Biochemist: The target is the mutator MutT protein from Alphaproteobacteria.

Target sequence: MTHENADPERDVDAPSPATALGVSVLCRQDQTVLLIRRGKAPFLGHWSLPGGRVEAGETPRIAAVRELREETGLHADLDPEPVEWVEVESPEHPGIPAQRFRIAVFLAIRTNGMLAAGDDAQDAAWVAIGDLDNRPMTPGTATRIRRLVADTTSGPGT

Starting minibinder: SSVSEEELEDAFFDLMEAIAQLKDLYEEIKKSEGSPEAEKLKKEFKKNLKEVIKFFNKILESL

A model of the two together, with the target as the first chain:
Amino acid sequence: MTHENADPERDVDAPSPATALGVSVLCRQDQTVLLIRRGKAPFLGHWSLPGGRVEAGETPRIAAVRELREETGLHADLDPEPVEWVEVESPEHPGIPAQRFRIAVFLAIRTNGMLAAGDDAQDAAWVAIGDLDNRPMTPGTATRIRRLVADTTSGPGT
Amino acid sequence: SSVSEEELEDAFFDLMEAIAQLKDLYEEIKKSEGSPEAEKLKKEFKKNLKEVIKFFNKILESL
Repeated sequence: MTHENADPERDVDAPSPATALGVSVLCRQDQTVLLIRRGKAPFLGHWSLPGGRVEAGETPRIAAVRELREETGLHADLDPEPVEWVEVESPEHPGIPAQRFRIAVFLAIRTNGMLAAGDDAQDAAWVAIGDLDNRPMTPGTATRIRRLVADTTSGPGT
Repeated sequence: SSVSEEELEDAFFDLMEAIAQLKDLYEEIKKSEGSPEAEKLKKEFKKNLKEVIKFFNKILESL
């Protein structure tokens, strides 16, 4: 009971941080990756990785599986840990605590099912990695995908 | 009010994700500094930034 001051989650004198958690999923089949076409602003009609907000009571990994199924109809087995985190922190204002925004990016080990766009996605497709620049992509997404693919292709299984 | 708490939370999530994406594009511009690719990316950055500003104004009007 005396170690609570060492807990980094227990900065009790600051305003309670509001953390918005999101997920993205990188699914591969050979030299293609799974993308969805956004059905809402911002970047309406642009292509990005499947993903979305983590809901109350979910872990990020559970949210990733749910978002993938809702947007694409597919099921995926994911790596147990995110391959990376995307983080942005908003500044603190009087009466408004600083807010941290984090997206867990997961790699799919396996995907199964029949592709069908749904929920907030206008469209979903397996896109050749060489063709990423042939579509309006959300900013930075093509570069992130190419980097992640390069990093995972040189793993022990290759 | 015509905006639910859930709708506002979703809009905030979408805005923060868009900011992260703009940050990624900005880093690409810096890496390509001094090349014709940098000029193309700057045009894309300006276009995408205008879209984020428009979305931000939409959130503001909903409050």

Structural biologist: All the structures and outcomes we discuss are a model's predictions, plausible but not verified by measurement.

Biochemist: What do the binder mutations p.Glu9Ser and p.Asn48Glu do?

Structural biologist: Predicted binding is reduced, so the starting design remains the running best. On helix 1, position 9 trades its salt bridge with target Arg53 for a hydrogen bond. On helix 2, Glu48 still rests against target Phe43 and Pro139 and adds a hydrogen bond to His46. Either the lost charge pair or a carboxylate beside nonpolar rings could be responsible.

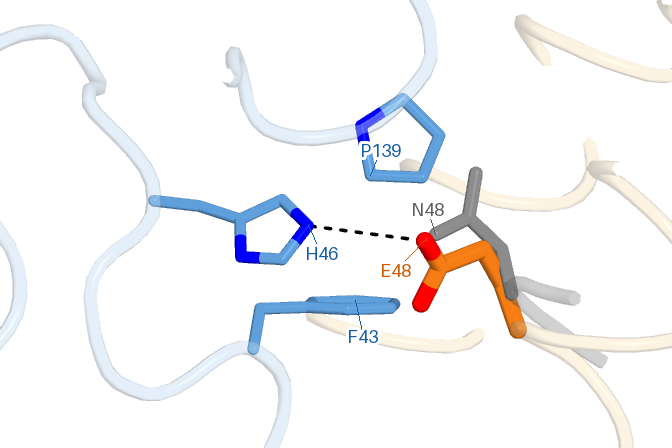
Binder mutation p.Asn48Glu, with the old side chain gray, the new one orange, and target Phe43, His46 and Pro139 blue. Each close-up shows one of several predicted models, with close polar atoms joined by dashes; some don't hold up in repeat predictions, and the text doesn't count them.

Biochemist: How about p.Lys23Arg with p.Glu51Asp?

Structural biologist: This mutant is predicted to bind more tightly and becomes the running best. On helix 1, Lys23 only grazes target Glu87, whereas arginine hydrogen-bonds to that strand residue's backbone. On helix 2, the shorter Asp51 keeps the contact with target Phe43 and adds a hydrogen bond to its backbone. Binder Glu6 also gains a salt bridge with target Arg53. Either mutation could supply the benefit.

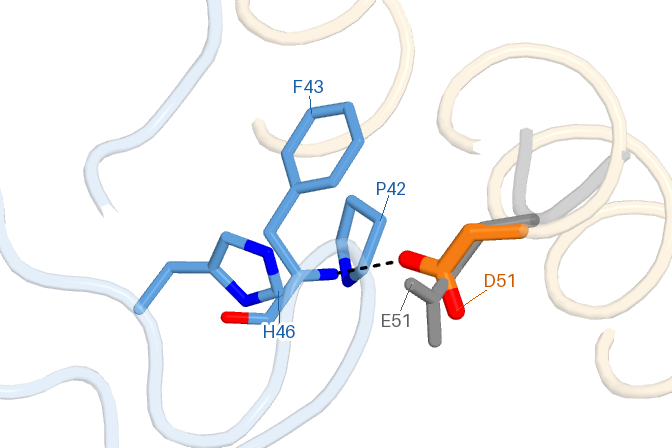
Binder p.Glu51Asp beside target Pro42, Phe43 and His46.

Biochemist: On that background, what about p.Gln21Met, p.Leu25Tyr and p.Glu28Ser?

Structural biologist: Binding is far less likely, by the model, which cannot place this mutant reliably. In the running best, these helix 1 residues line up along target Thr138, Pro139 and Thr143, with Gln21 and Glu28 hydrogen-bonding to the threonines. Losing those bonds or crowding the proline might explain it.

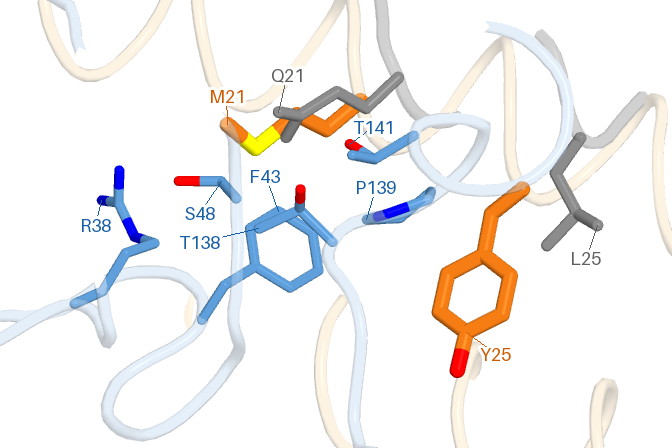
Binder p.Gln21Met and p.Leu25Tyr near target Phe43, Thr138 and Pro139.

Biochemist: And p.Phe13Met, p.Gln21His and p.Asp51Tyr?

Structural biologist: Predicted binding is greatly reduced, and no trustworthy complex emerges. Phe13, on helix 1, normally nestles among target Gly22, Gly52, Arg53 and Phe101, while binder Gln21 and Asp51 supply hydrogen bonds. Ring packing and polar bonding are both at stake, so I cannot single out a cause.

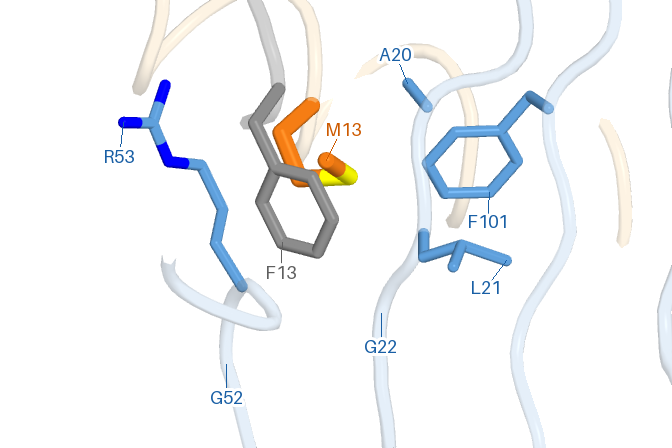
Binder p.Phe13Met among target Gly22, Gly52, Arg53 and Phe101.

Biochemist: What happens with p.Glu9Asn, p.Ala18Gly and p.Ile19Tyr, all on helix 1?

Structural biologist: The mutant is predicted to bind far more weakly, with no dependable placement. Beforehand, binder Glu9 pairs with target Arg53, Ala18 fits against target Pro42 and Phe43, and Ile19 skims target Val88. Glycine removes a packing methyl group and tends to destabilize helices, which makes it one suspect.

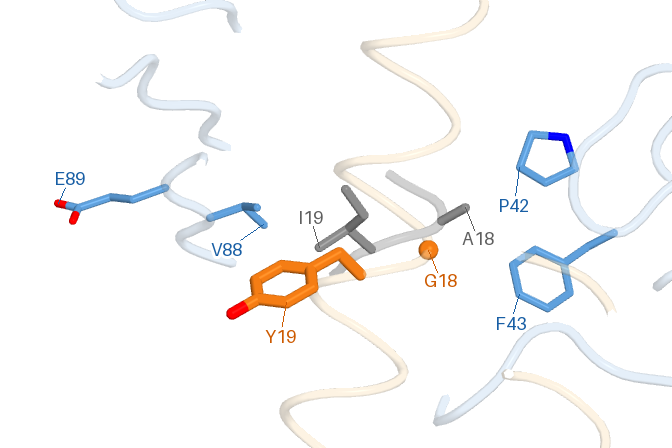
Binder p.Ala18Gly and p.Ile19Tyr with target Pro42, Phe43 and Val88.

Biochemist: How does the combination of p.Phe13Tyr, p.Gln21Ile and p.Glu28Gln fare?

Structural biologist: Predicted binding falls sharply. Tyr13 keeps the phenylalanine's neighbors and adds a hydrogen bond to the backbone of target Gly52. However, Ile21 lies against target Phe43 and Pro139 without bonding to Thr138, and Gln28 loses the bond to target Thr143. Binder Asp51 also loses its bond to the target backbone. These losses plausibly outweigh the gain.

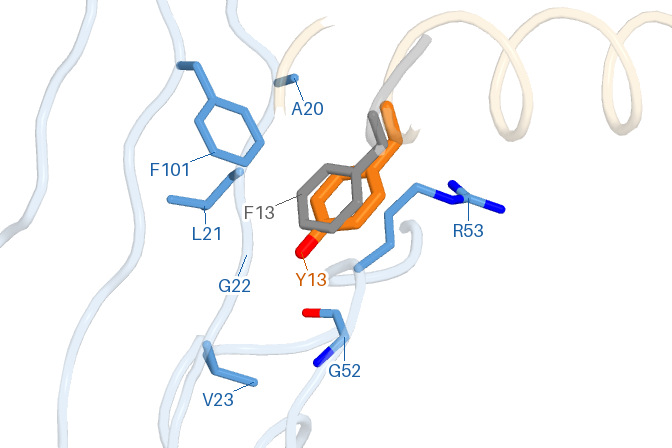
Binder p.Phe13Tyr among target Gly22, Gly52, Arg53 and Phe101.

Biochemist: What of p.Ala18Gly, p.Arg23Gln and p.Asp51Ala?

Structural biologist: By the model, this mutant is much less likely to bind. Its position is uncertain, so I can only describe what is replaced: the methyl against target Pro42 and Phe43, and the side chains bonding to the target backbone at Glu87 and Phe43.

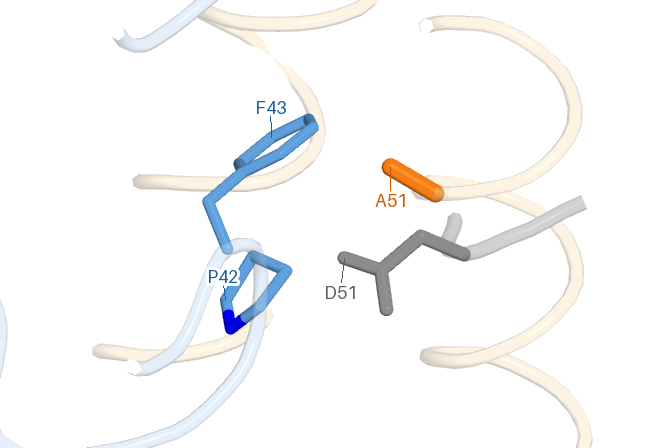
Binder p.Asp51Ala beside target Pro42 and Phe43.

Biochemist: Suppose the mutations are p.Glu6Gln, p.Ala18Gly and p.Asp24Ala?

Structural biologist: Much weaker binding is predicted, again without a reliable arrangement. On helix 1, Glu6 and Asp24 normally form salt bridges with target Arg53 and Arg144, respectively. Neutralizing both may loosen widely separated attachments, while glycine removes packing between them.

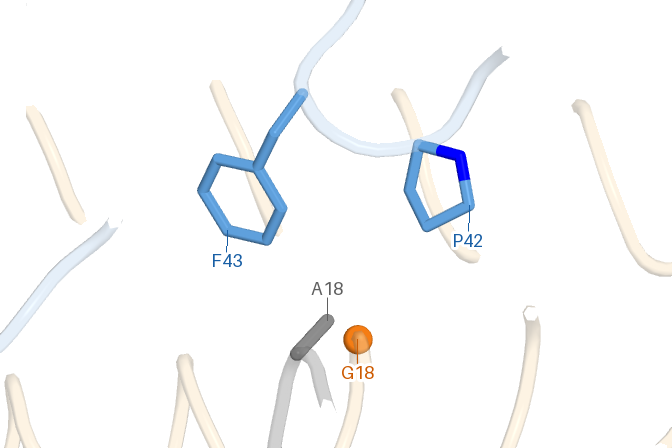
Binder p.Ala18Gly facing target Pro42 and Phe43.

Biochemist: What do p.Glu17Lys and p.Asn48Phe give?

Structural biologist: Predicted binding is essentially unchanged, so neither is carried forward. Lys17, on helix 1, touches target Phe101 and Ile103 just as glutamate does, suggesting that the carbon chain matters more than the charge. Phe48 adds target His46 to the existing Phe43 and Pro139 contacts, without a net gain here.

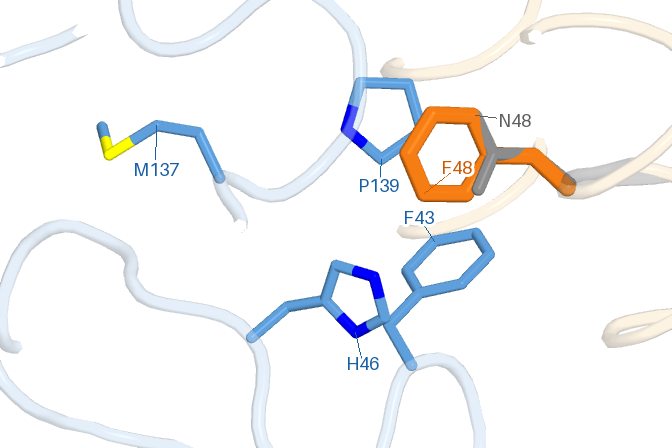
Binder p.Asn48Phe with target Phe43, His46 and Pro139.

Biochemist: And p.Lys47Phe, p.Asn48Phe and p.Val52Ala together on helix 2?

Structural biologist: Predicted binding is improved, and all three join the running best. Lys47 has no consistent partner, but Phe47 leans on target His46. Phe48 meets target Phe43, His46 and Pro139, and the smaller Ala52 still reaches Phe43. Aromatic side chains plausibly suit these ring-rich loops. Since Phe48 brings no net gain alongside Lys17, the benefit may depend on its new neighbors.

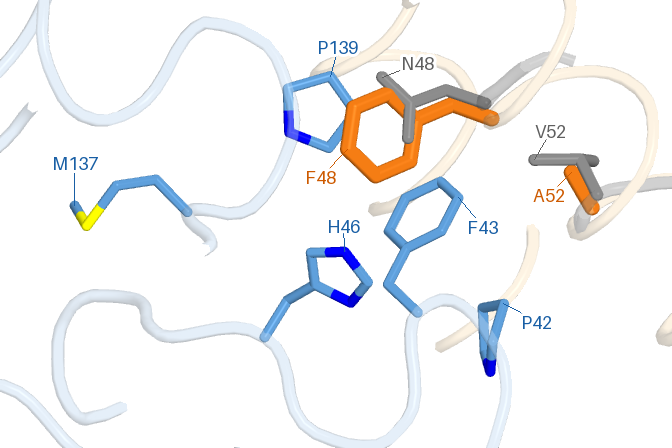
Binder p.Asn48Phe and p.Val52Ala near target Phe43, His46 and Pro139.

Biochemist: From there, what about p.Asp14Leu, p.Ala18Gly and p.Glu28Lys?

Structural biologist: This mutant is far less likely to bind, by the model, which finds no convincing fit. The replaced helix 1 residues provide a salt bridge to target Lys40, contact with Phe43 and a hydrogen bond to Thr143. Every Gly18 mutant so far lacks a reliable placement, although that mutation never comes alone.

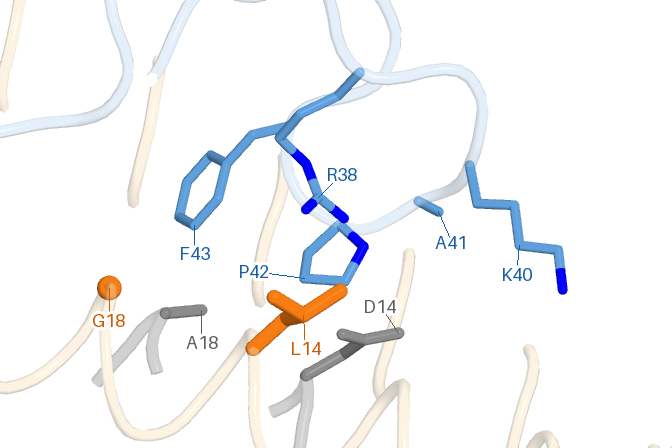
Binder p.Asp14Leu and p.Ala18Gly along target Lys40, Pro42 and Phe43.

Biochemist: Do p.Glu9Asp and p.Glu17Arg change anything?

Structural biologist: Predicted binding stays about the same, and the running best stands. Position 9 now only brushes target Arg53 with either acid. Arg17 preserves the contacts with target Phe101 and Ile103 despite approaching the positively charged Arg38, again suggesting that various long side chains serve here.

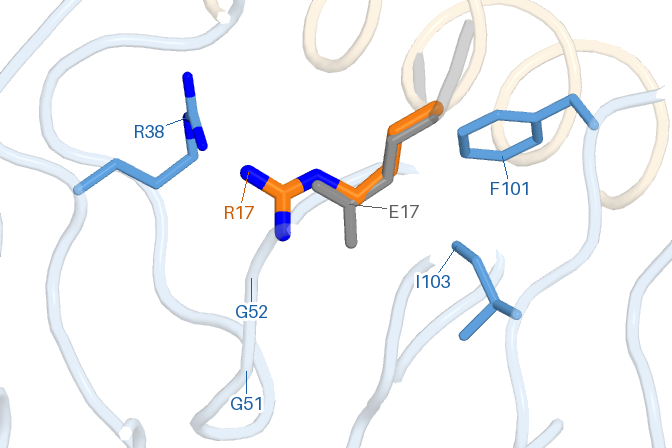
Binder p.Glu17Arg near target Arg38, Phe101 and Ile103.

Biochemist: What follows from p.Gln21Val, p.Asp24Tyr and p.Asp51Arg?

Structural biologist: The mutant is predicted to bind more weakly. Val21 still touches target Phe43 and Pro139 but cannot hydrogen-bond to Thr138. Tyr24 exchanges the salt bridge with target Arg144 for contact with Pro139 and Gly140. Arg51 bonds to the target backbone at Leu44 instead of Phe43. The new contacts apparently do not repay the lost ones.

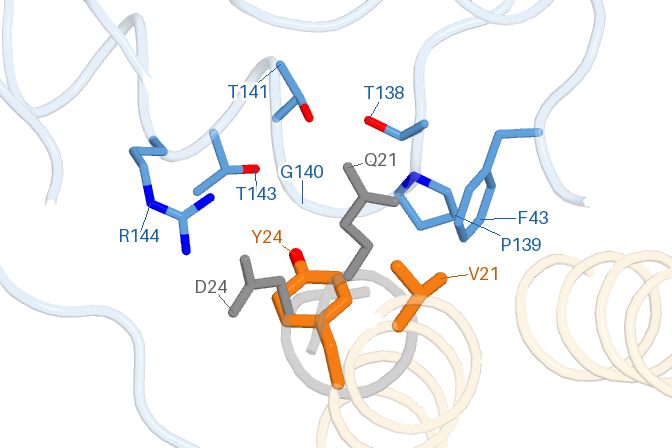
Binder p.Gln21Val and p.Asp24Tyr with target Thr138, Pro139, Gly140 and Arg144.

Biochemist: How about p.Phe13Tyr, p.Asp14Arg and p.Ile19Ala?

Structural biologist: There is no clear change in predicted binding, so these are left behind. Tyr13 occupies much the same site, swapping target Phe101 for Leu21, and position 19 remains peripheral. Arg14 loses the salt bridge and sits near the like charges of target Arg38 and Lys40, but hydrogen-bonds to the Ala41 backbone. Binder Asp10 switches from target Arg53 to Lys40, which may compensate.

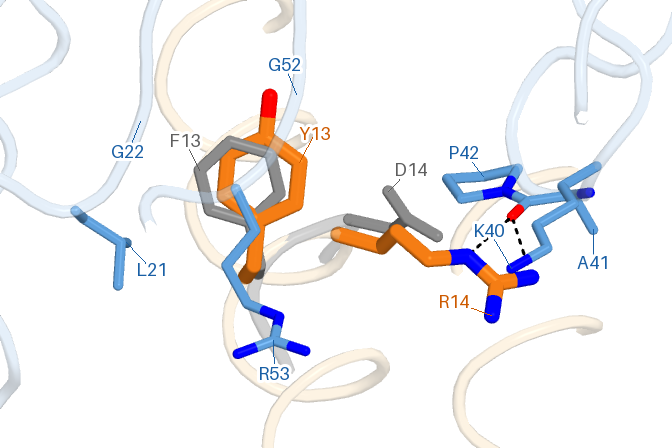
Binder p.Phe13Tyr and p.Asp14Arg near target Leu21, Lys40, Ala41 and Arg53.

Biochemist: And p.Asp10Asn, p.Asp14Leu and p.Phe48Asp?

Structural biologist: Predicted binding is greatly reduced. Helix 1 gives up salt bridges to target Arg53 and Lys40, with Leu14 settling against target Pro42 instead. Asp48 retains target Pro139 but loses Phe43 and His46. As with Glu48 earlier, an acid may suit that patch poorly, though neither mutant isolates it.

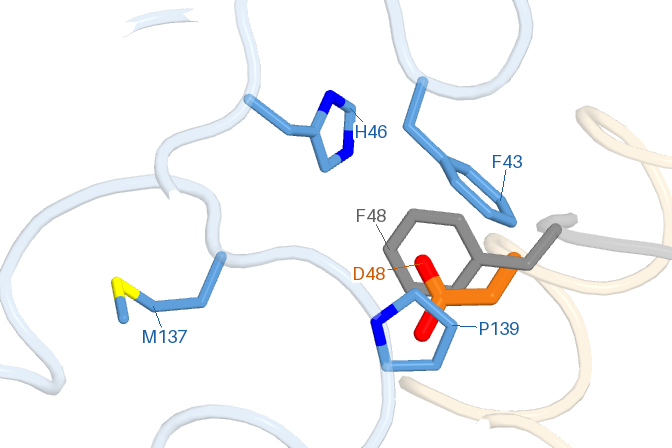
Binder p.Phe48Asp with target Phe43, His46 and Pro139.

Biochemist: What about p.Asp14Trp with p.Leu25Ser?

Structural biologist: That pair is predicted to bind much more weakly. Trp14 replaces the salt bridge to target Lys40 with contacts to Arg38, Phe43 and Gly51, while Ser25 loses leucine's hold on target Pro139. The binder shifts, and its Gln21 no longer bonds to target Thr138. Added bulk at one site and lost packing at the other may both displace it.

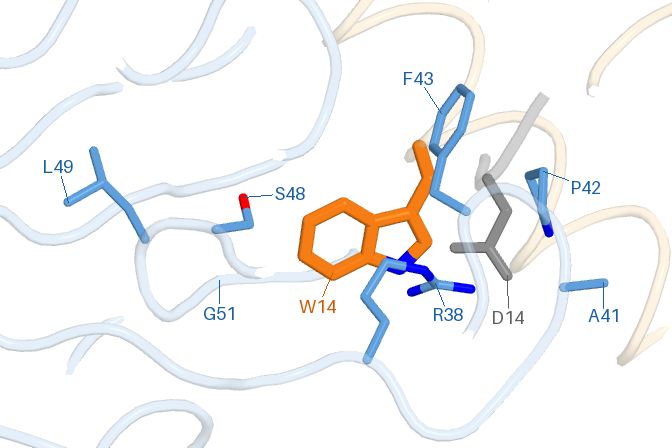
Binder p.Asp14Trp among target Arg38, Phe43 and Gly51.

Biochemist: Which design is best overall?

Structural biologist: The one carrying p.Lys23Arg, p.Lys47Phe, p.Asn48Phe, p.Glu51Asp and p.Val52Ala, which is predicted to bind far more tightly than the start and has a confidently modelled interface.

Final sequence: SSVSEEELEDAFFDLMEAIAQLRDLYEEIKKSEGSPEAEKLKKEFKFFLKDAIKFFNKILESL

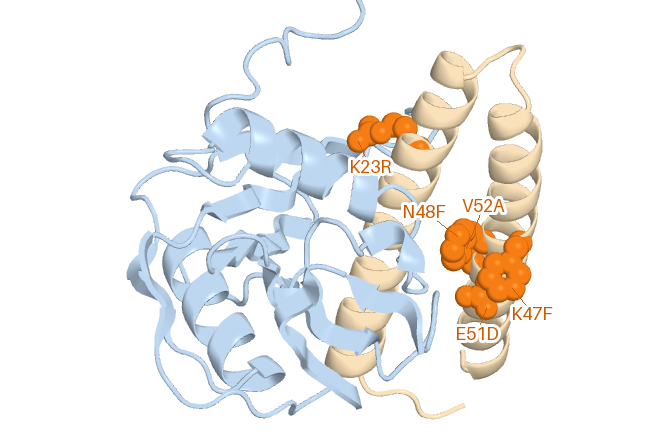
The whole final complex, with the target pale blue, the binder pale orange and side chains that differ from the start as orange spheres.

Biochemist: So what does this target want from a binder?

Structural biologist: On helix 1, the predictions favor an aromatic ring at 13 against target Gly22 and Gly52, Met16 against target Val88 and Phe101, and a long side chain of either charge at 17. Small Ala18 and nonpolar Leu25 cover target Phe43 and Pro139. Around this packing, binder acids at 10, 14 and 24 meet target Arg53, Lys40 and Arg144, while binder Gln21, Arg23 and Glu28 hydrogen-bond to target Thr138, the Glu87 backbone and Thr143.

On helix 2, they favor phenylalanines at 47 and 48 near target His46, together with Asp51 and Ala52 against target Phe43. Binder Phe55 covers target Ala41 and Pro42, though no mutant tests it.

They argue against glycine at binder position 18, acids at 48, bulky hydrophobic residues at 14, and replacing Gln21, Asp24, Leu25 or Glu28. Because every mutant combines mutations, each of these preferences remains an inference.